The site on this addiction module antitoxin from Tolypothrichaceae posed a problem of mixed chemistry. Its leucine, isoleucine and phenylalanine side chains lay among charged and polar ones, so a binder had to cover greasy surface without stranding charges away from water. The starting design was a 63-residue minibinder with two helices. Every structure and every binding outcome here came from computation, not measurement.

Target sequence: MTESGPLALRITKSARKDLIDLLFKFFKQVMTKILLLPENPRPQDYKQLKGYSGVYRVNSGEYRILYTILEDAIEVFRVGKRNDDEVYENL

Starting binder: MRRRSEERRRKIQEFALKVAEILLEYRERRRREAKTRAEARKADRAFRRLLRRLKRVLRSLSR

In the starting model, the binder's first helix ran from Pro6 of the target to its Phe24 and Phe27, while the second lay along the target's Lys28, Thr32 and Leu35. Each round made one replacement in the best design so far.

## Round 1: Lys42→Met

Lys42→Met left predicted binding essentially as it was. Neither side chain made steady contact from this spot on the binder's second helix. The binder's Arg53 lost its hydrogen bond to target Thr32 at no evident cost, and the starting design was retained.

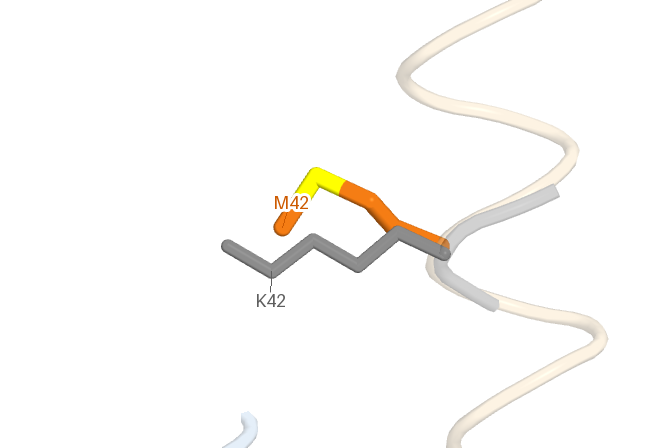
Lys42→Met, with the old side chain gray and the new one orange; target residues, blue in these close-ups, are too distant to appear. The close-ups each come from a single predicted structure, whose polar contacts are dashed; only those that persist from model to model count as bonds in the text.

## Round 2: Arg53→Leu

In silico, the Arg53→Leu variant's affinity improved over the starting design. On the second helix, arginine had touched and hydrogen-bonded to target Thr32. Leucine gave up that bond but lay against both Thr32 and Leu35, suggesting that nonpolar contact was worth more here. The binder's Lys11 also gained a salt bridge to target Asp72, and its Lys42 reached target Phe24. Leu53 was carried forward.

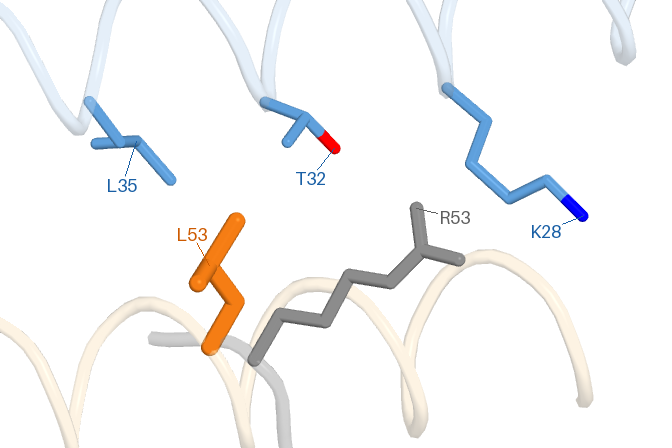
Arg53→Leu beside target Lys28, Thr32 and Leu35.

## Round 3: Tyr26→Leu

With Tyr26→Leu, the modelled complex weakened. This first-helix tyrosine had nestled among target Ile20, Leu22, Phe24 and Phe27 and hydrogen-bonded to the nearby backbone. Leucine held no steady contact, and the binder adopted a different pose. A smaller side chain with no hydrogen-bond donor apparently could not do the same job, and tyrosine stayed.

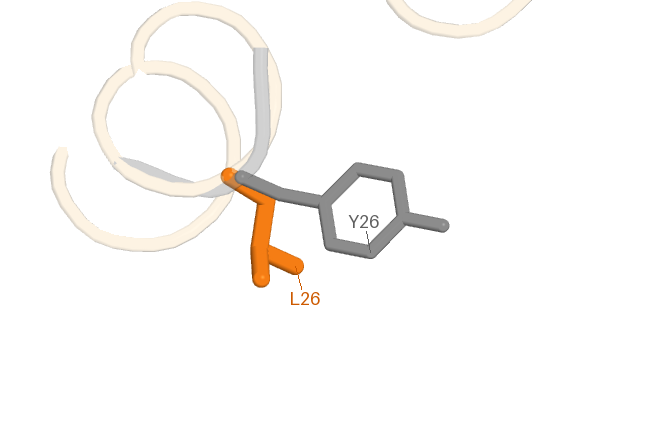
Tyr26→Leu, with the old binder laid onto the new pose and no target residue near enough to draw.

## Round 4: Val19→Ala

For Val19→Ala, the computed verdict was a severely impaired binder. Valine, on the first helix, had rested against target Leu35, whereas the alanine variant could not be placed with confidence. Removing two methyl groups may have left a gap in the hydrophobic interface. The replacement was dropped.

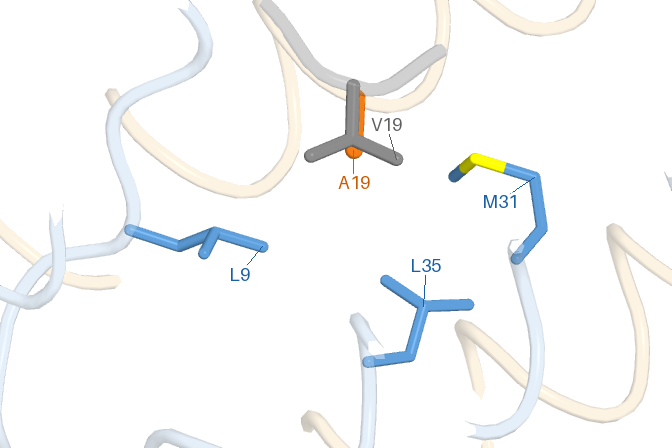
Val19→Ala laid onto the earlier pose, near target Leu9, Met31 and Leu35.

## Round 5: Leu53→Asn

Leu53→Asn sharply reduced predicted binding. Leucine had covered target Thr32 and Leu35, but with asparagine no reliable pose emerged. Arginine, though charged, had at least offered a long hydrocarbon stem, which a short amide lacks. The position seemed to need nonpolar surface, and leucine remained.

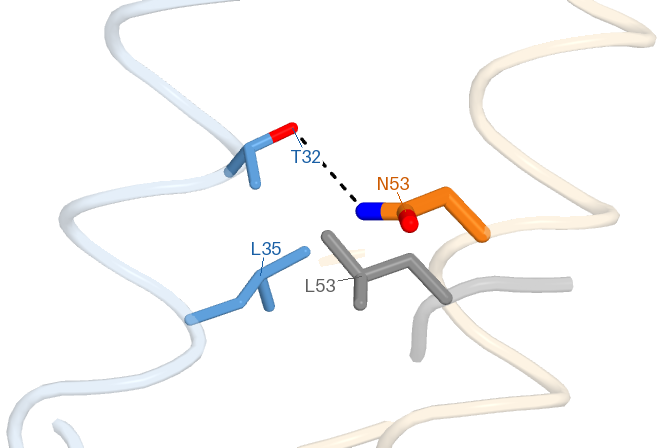
Leu53→Asn beside target Thr32 and Leu35.

## Round 6: Arg29→His

The Arg29→His variant's computed affinity fell far below that of the best design so far. Histidine preserved this first-helix position's contact with target Ile20 but lost the salt bridge to target Asp21, plausibly because it is shorter and mostly uncharged. The bridge from binder Lys11 to target Asp72 also disappeared. Arginine was kept.

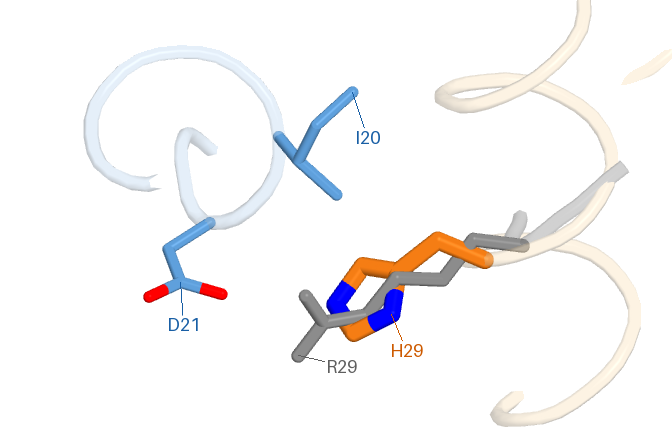
Arg29→His near target Ile20 and Asp21.

## Round 7: Ala43→Arg

Owing to Ala43→Arg, the predicted complex weakened greatly. Alanine, on the second helix, had only grazed target Phe24, and the arginine variant had no dependable pose. So faint a contact did not explain the result, though a bulky, charged group may have crowded the ring. Alanine stayed.

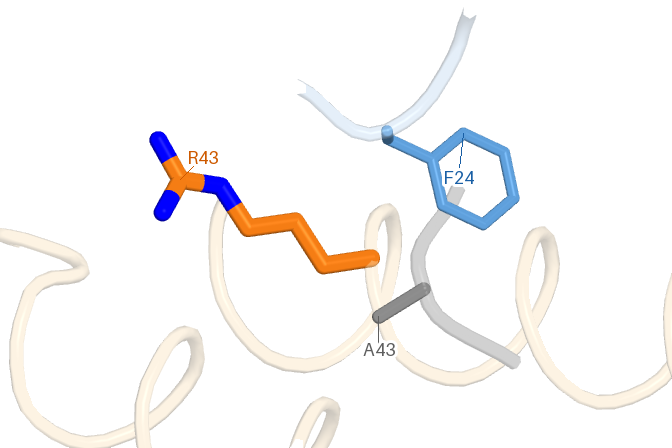
Ala43→Arg next to target Phe24.

## Round 8: Arg8→Glu

Arg8→Glu was predicted to give an equivalent binder. Early in the first helix, arginine had leaned on target Pro6, and glutamate leaned on target Leu7 instead. Neither formed a salt bridge, which may be why reversing the charge mattered little. The replacement was not adopted.

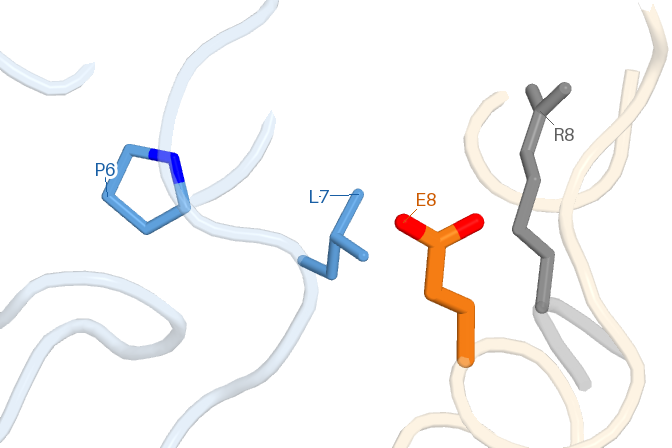
Arg8→Glu near target Pro6 and Leu7.

## Round 9: Tyr26→Trp

Tyr26→Trp boosted predicted binding. Tryptophan kept tyrosine's contacts with target Ile20, Phe24 and Phe27 and the hydrogen bond to the backbone of target Leu22, although it gave up those to Leu23 and Phe24. The binder's Arg30 also came to rest on target Leu23. Given leucine's earlier result, this hollow seemed to favor a broad aromatic ring bearing a donor. Trp26 joined Leu53 in the best design so far.

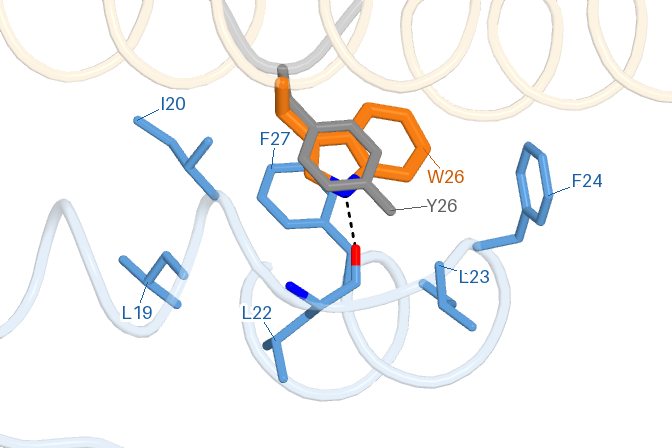
Tyr26→Trp among target Leu19, Ile20, Leu22, Leu23, Phe24 and Phe27.

## Round 10: Leu50→Arg

In silico, the Leu50→Arg variant's affinity declined steeply. From the second helix, leucine had fitted against target Phe27, Lys28 and Met31, while arginine yielded no trustworthy pose. A positive charge on this greasy patch, beside a lysine, was probably costly. Leucine was retained.

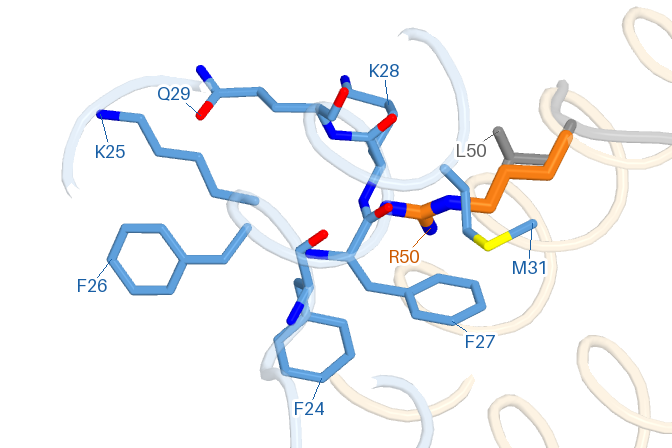
Leu50→Arg laid onto the earlier pose, with target residues including Phe27, Lys28 and Met31.

## Round 11: Leu61→Met

With Leu61→Met, the computed complex became weaker. Near the end of the second helix, leucine had touched target Pro38, and methionine moved to target Pro6. The binder's Phe15 and Leu54 lost contact with target Ala8 and Leu35, respectively, though other contacts formed. The more flexible chain may have seated this end less well, and it was dropped.

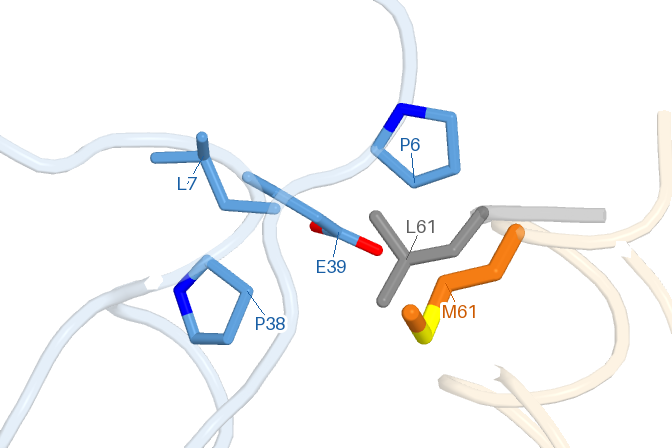
Leu61→Met near target Pro6, Leu7, Pro38 and Glu39.

## Round 12: Ile22→Val

The predicted verdict on Ile22→Val was a much poorer binder. Isoleucine had reached from the first helix to target Ile11, Arg16 and Phe27. Valine made no lasting contact, and the binder took a different pose, suggesting that one extra methylene's reach mattered. Isoleucine stayed.

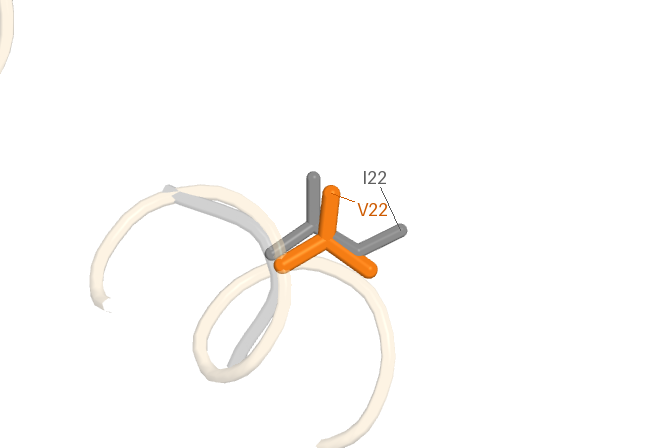
Ile22→Val, with the old binder laid onto the new pose and no target residue within drawing range.

## Round 13: Glu25→Gln

Glu25→Gln reduced modelled binding. On the first helix, glutamate had formed a salt bridge with target Arg16 and touched target Ile20. Glutamine held neither, and the pose shifted, with binder Arg30 and Lys42 leaving target Phe24. Because the two side chains are alike in size, the lost charge was the likely cause. Glutamate was kept.

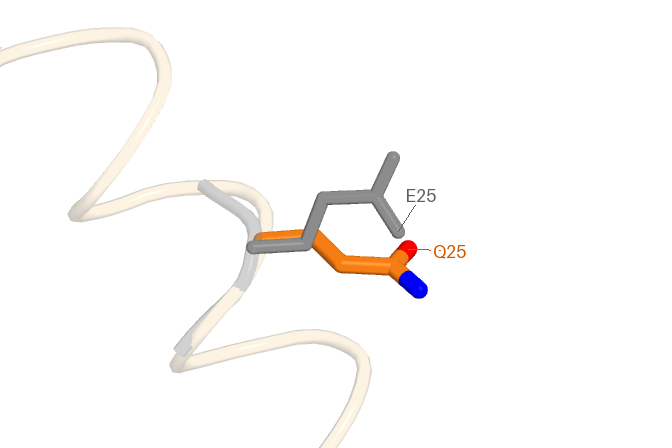
Glu25→Gln, with the old binder laid onto the new pose and no target residue close enough to show.

## Round 14: Val19→Thr

The Val19→Thr variant's predicted affinity dropped far below that of the best design so far. Valine had sat against target Leu35, but threonine merely brushed Met31 and Leu35. Threonine has valine's shape with a hydroxyl in place of a methyl. Together with the alanine result, this suggested a need for both bulk and nonpolar character, so valine remained.

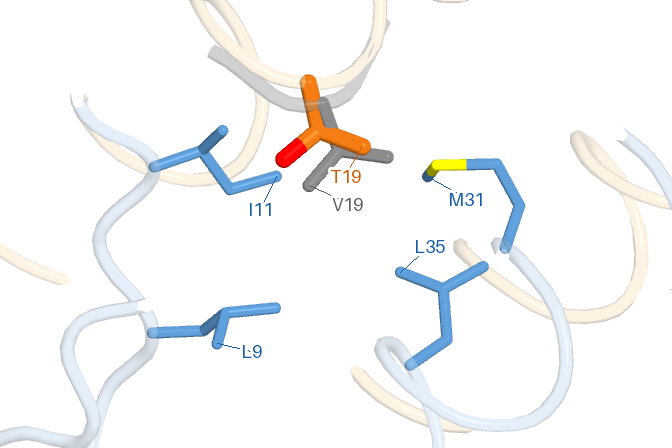
Val19→Thr near target Leu9, Ile11, Met31 and Leu35.

## Round 15: Glu39→Leu

After Glu39→Leu, the modelled complex was about as stable as before. This second-helix glutamate of the binder had hardly reached target Phe24, whereas leucine lay against it. The added contact brought no clear benefit, perhaps because it was peripheral, and the replacement was not adopted.

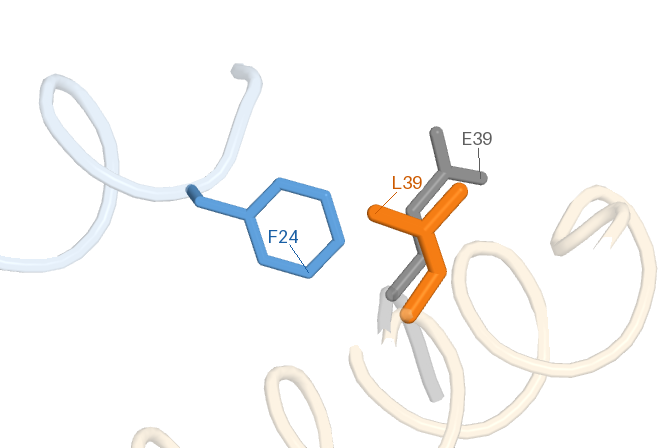
Glu39→Leu beside target Phe24.

## Round 16: Leu54→Phe

Leu54→Phe gave an impaired binder, according to the prediction. Both side chains met target Leu35 from the second helix, so the larger ring found no new partner. Elsewhere, binder Lys11 stopped resting on target Asp72, while binder Ile22 reached target Leu19. These contacts did not clearly explain the decline. Leucine stayed.

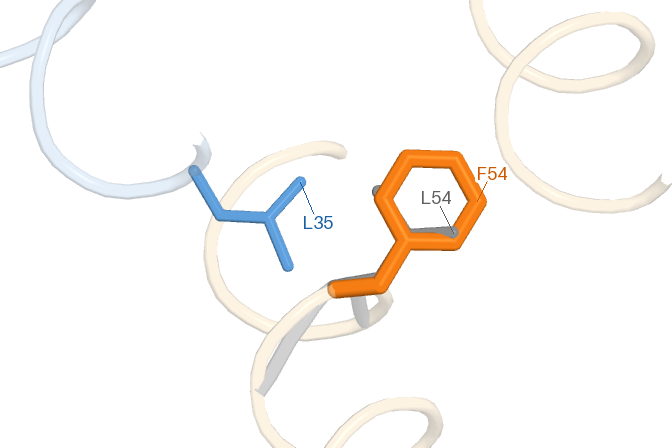
Leu54→Phe against target Leu35.

## Round 17: Ala46→Ile

Ala46→Ile raised predicted binding. Alanine had made no steady contact from the second helix, but isoleucine reached target Phe24 and Lys28, and binder Arg49 also settled against that lysine. The branched side chain probably filled vacant space between the aromatic ring and the lysine's hydrocarbon stem. Ile46 was carried forward with Trp26 and Leu53.

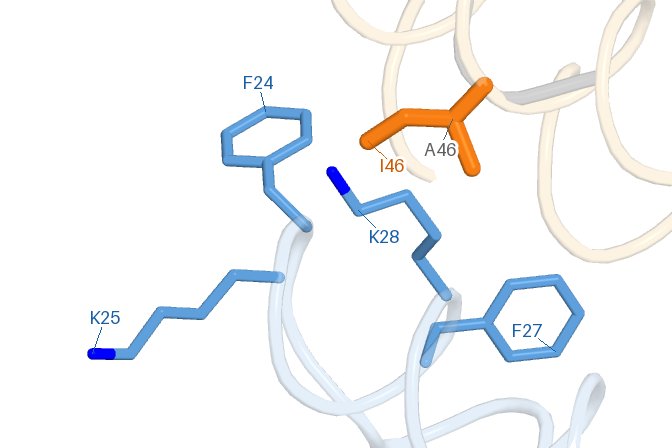
Ala46→Ile near target Phe24, Lys25, Phe27 and Lys28.

## Round 18: Glu39→Tyr

In silico, the Glu39→Tyr variant's affinity was on par with the best design so far. Like leucine before it, tyrosine turned a glancing touch on target Phe24 into a fuller contact without clear gain. This binder position appeared tolerant, and glutamate was left in place.

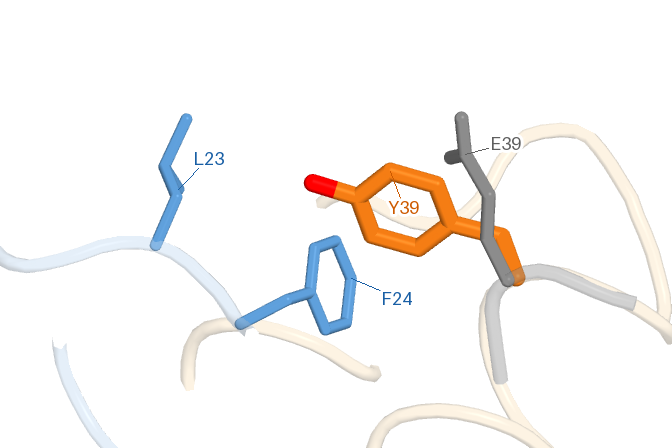
Glu39→Tyr near target Leu23 and Phe24.

## Round 19: Ile22→Val

With Ile22→Val, now tried alongside Ile46, the predicted complex weakened markedly. Contacts with target Ile11, Arg16 and Phe27 again vanished, and the pose shifted. The added packing on the second helix apparently could not make up for the shorter side chain, and isoleucine was retained.

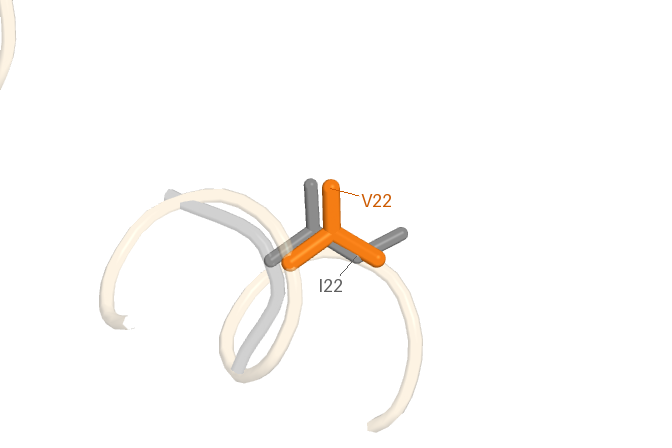
Ile22→Val, with the old binder laid onto the new pose and no target residue near enough to appear.

## What the predictions favored

The best design overall combined Arg53→Leu, Tyr26→Trp and Ala46→Ile. Its predicted binding was far better than the starting design's, and its interface was modelled with confidence.

Final binder: MRRRSEERRRKIQEFALKVAEILLEWRERRRREAKTRAEARKADRIFRRLLRLLKRVLRSLSR

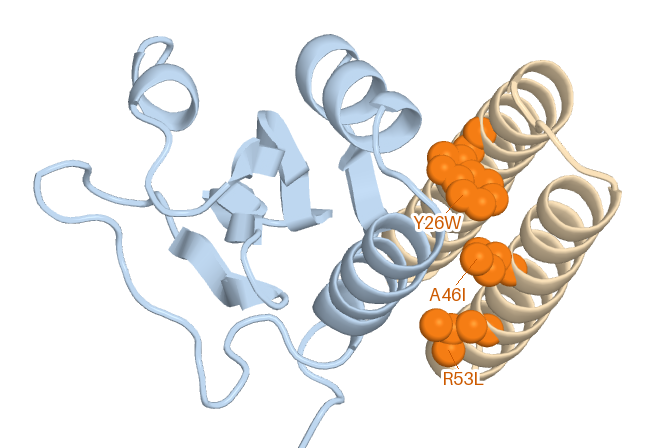
The final complex, with the target pale blue, the binder pale orange and side chains that differ from the start as orange spheres.

The predictions favored closely fitted nonpolar side chains along the target's hydrophobic stretch. On the binder's first helix, that meant Val19 against target Leu35, Ile22 reaching target Ile11 and Phe27, and a large aromatic donor, best of all Trp26, beside target Ile20, Phe24 and Phe27. On the second, it meant Ile46 against target Phe24 and Lys28, Leu50 against target Phe27 and Met31, Leu53 and Leu54 against target Leu35, and Leu61 against target Pro38.

Charge was favored where it had a partner, with binder Glu25 facing target Arg16 and binder Arg29 facing target Asp21. Binder positions 8, 39 and 42 tolerated the replacements tried. The predictions argued against shrinking positions 19, 22 or 26, putting polar or charged groups at 19, 50 or 53, and disrupting those salt bridges. They also disfavored Arg43, Phe54 and Met61, so extra size or flexibility alone was no advantage.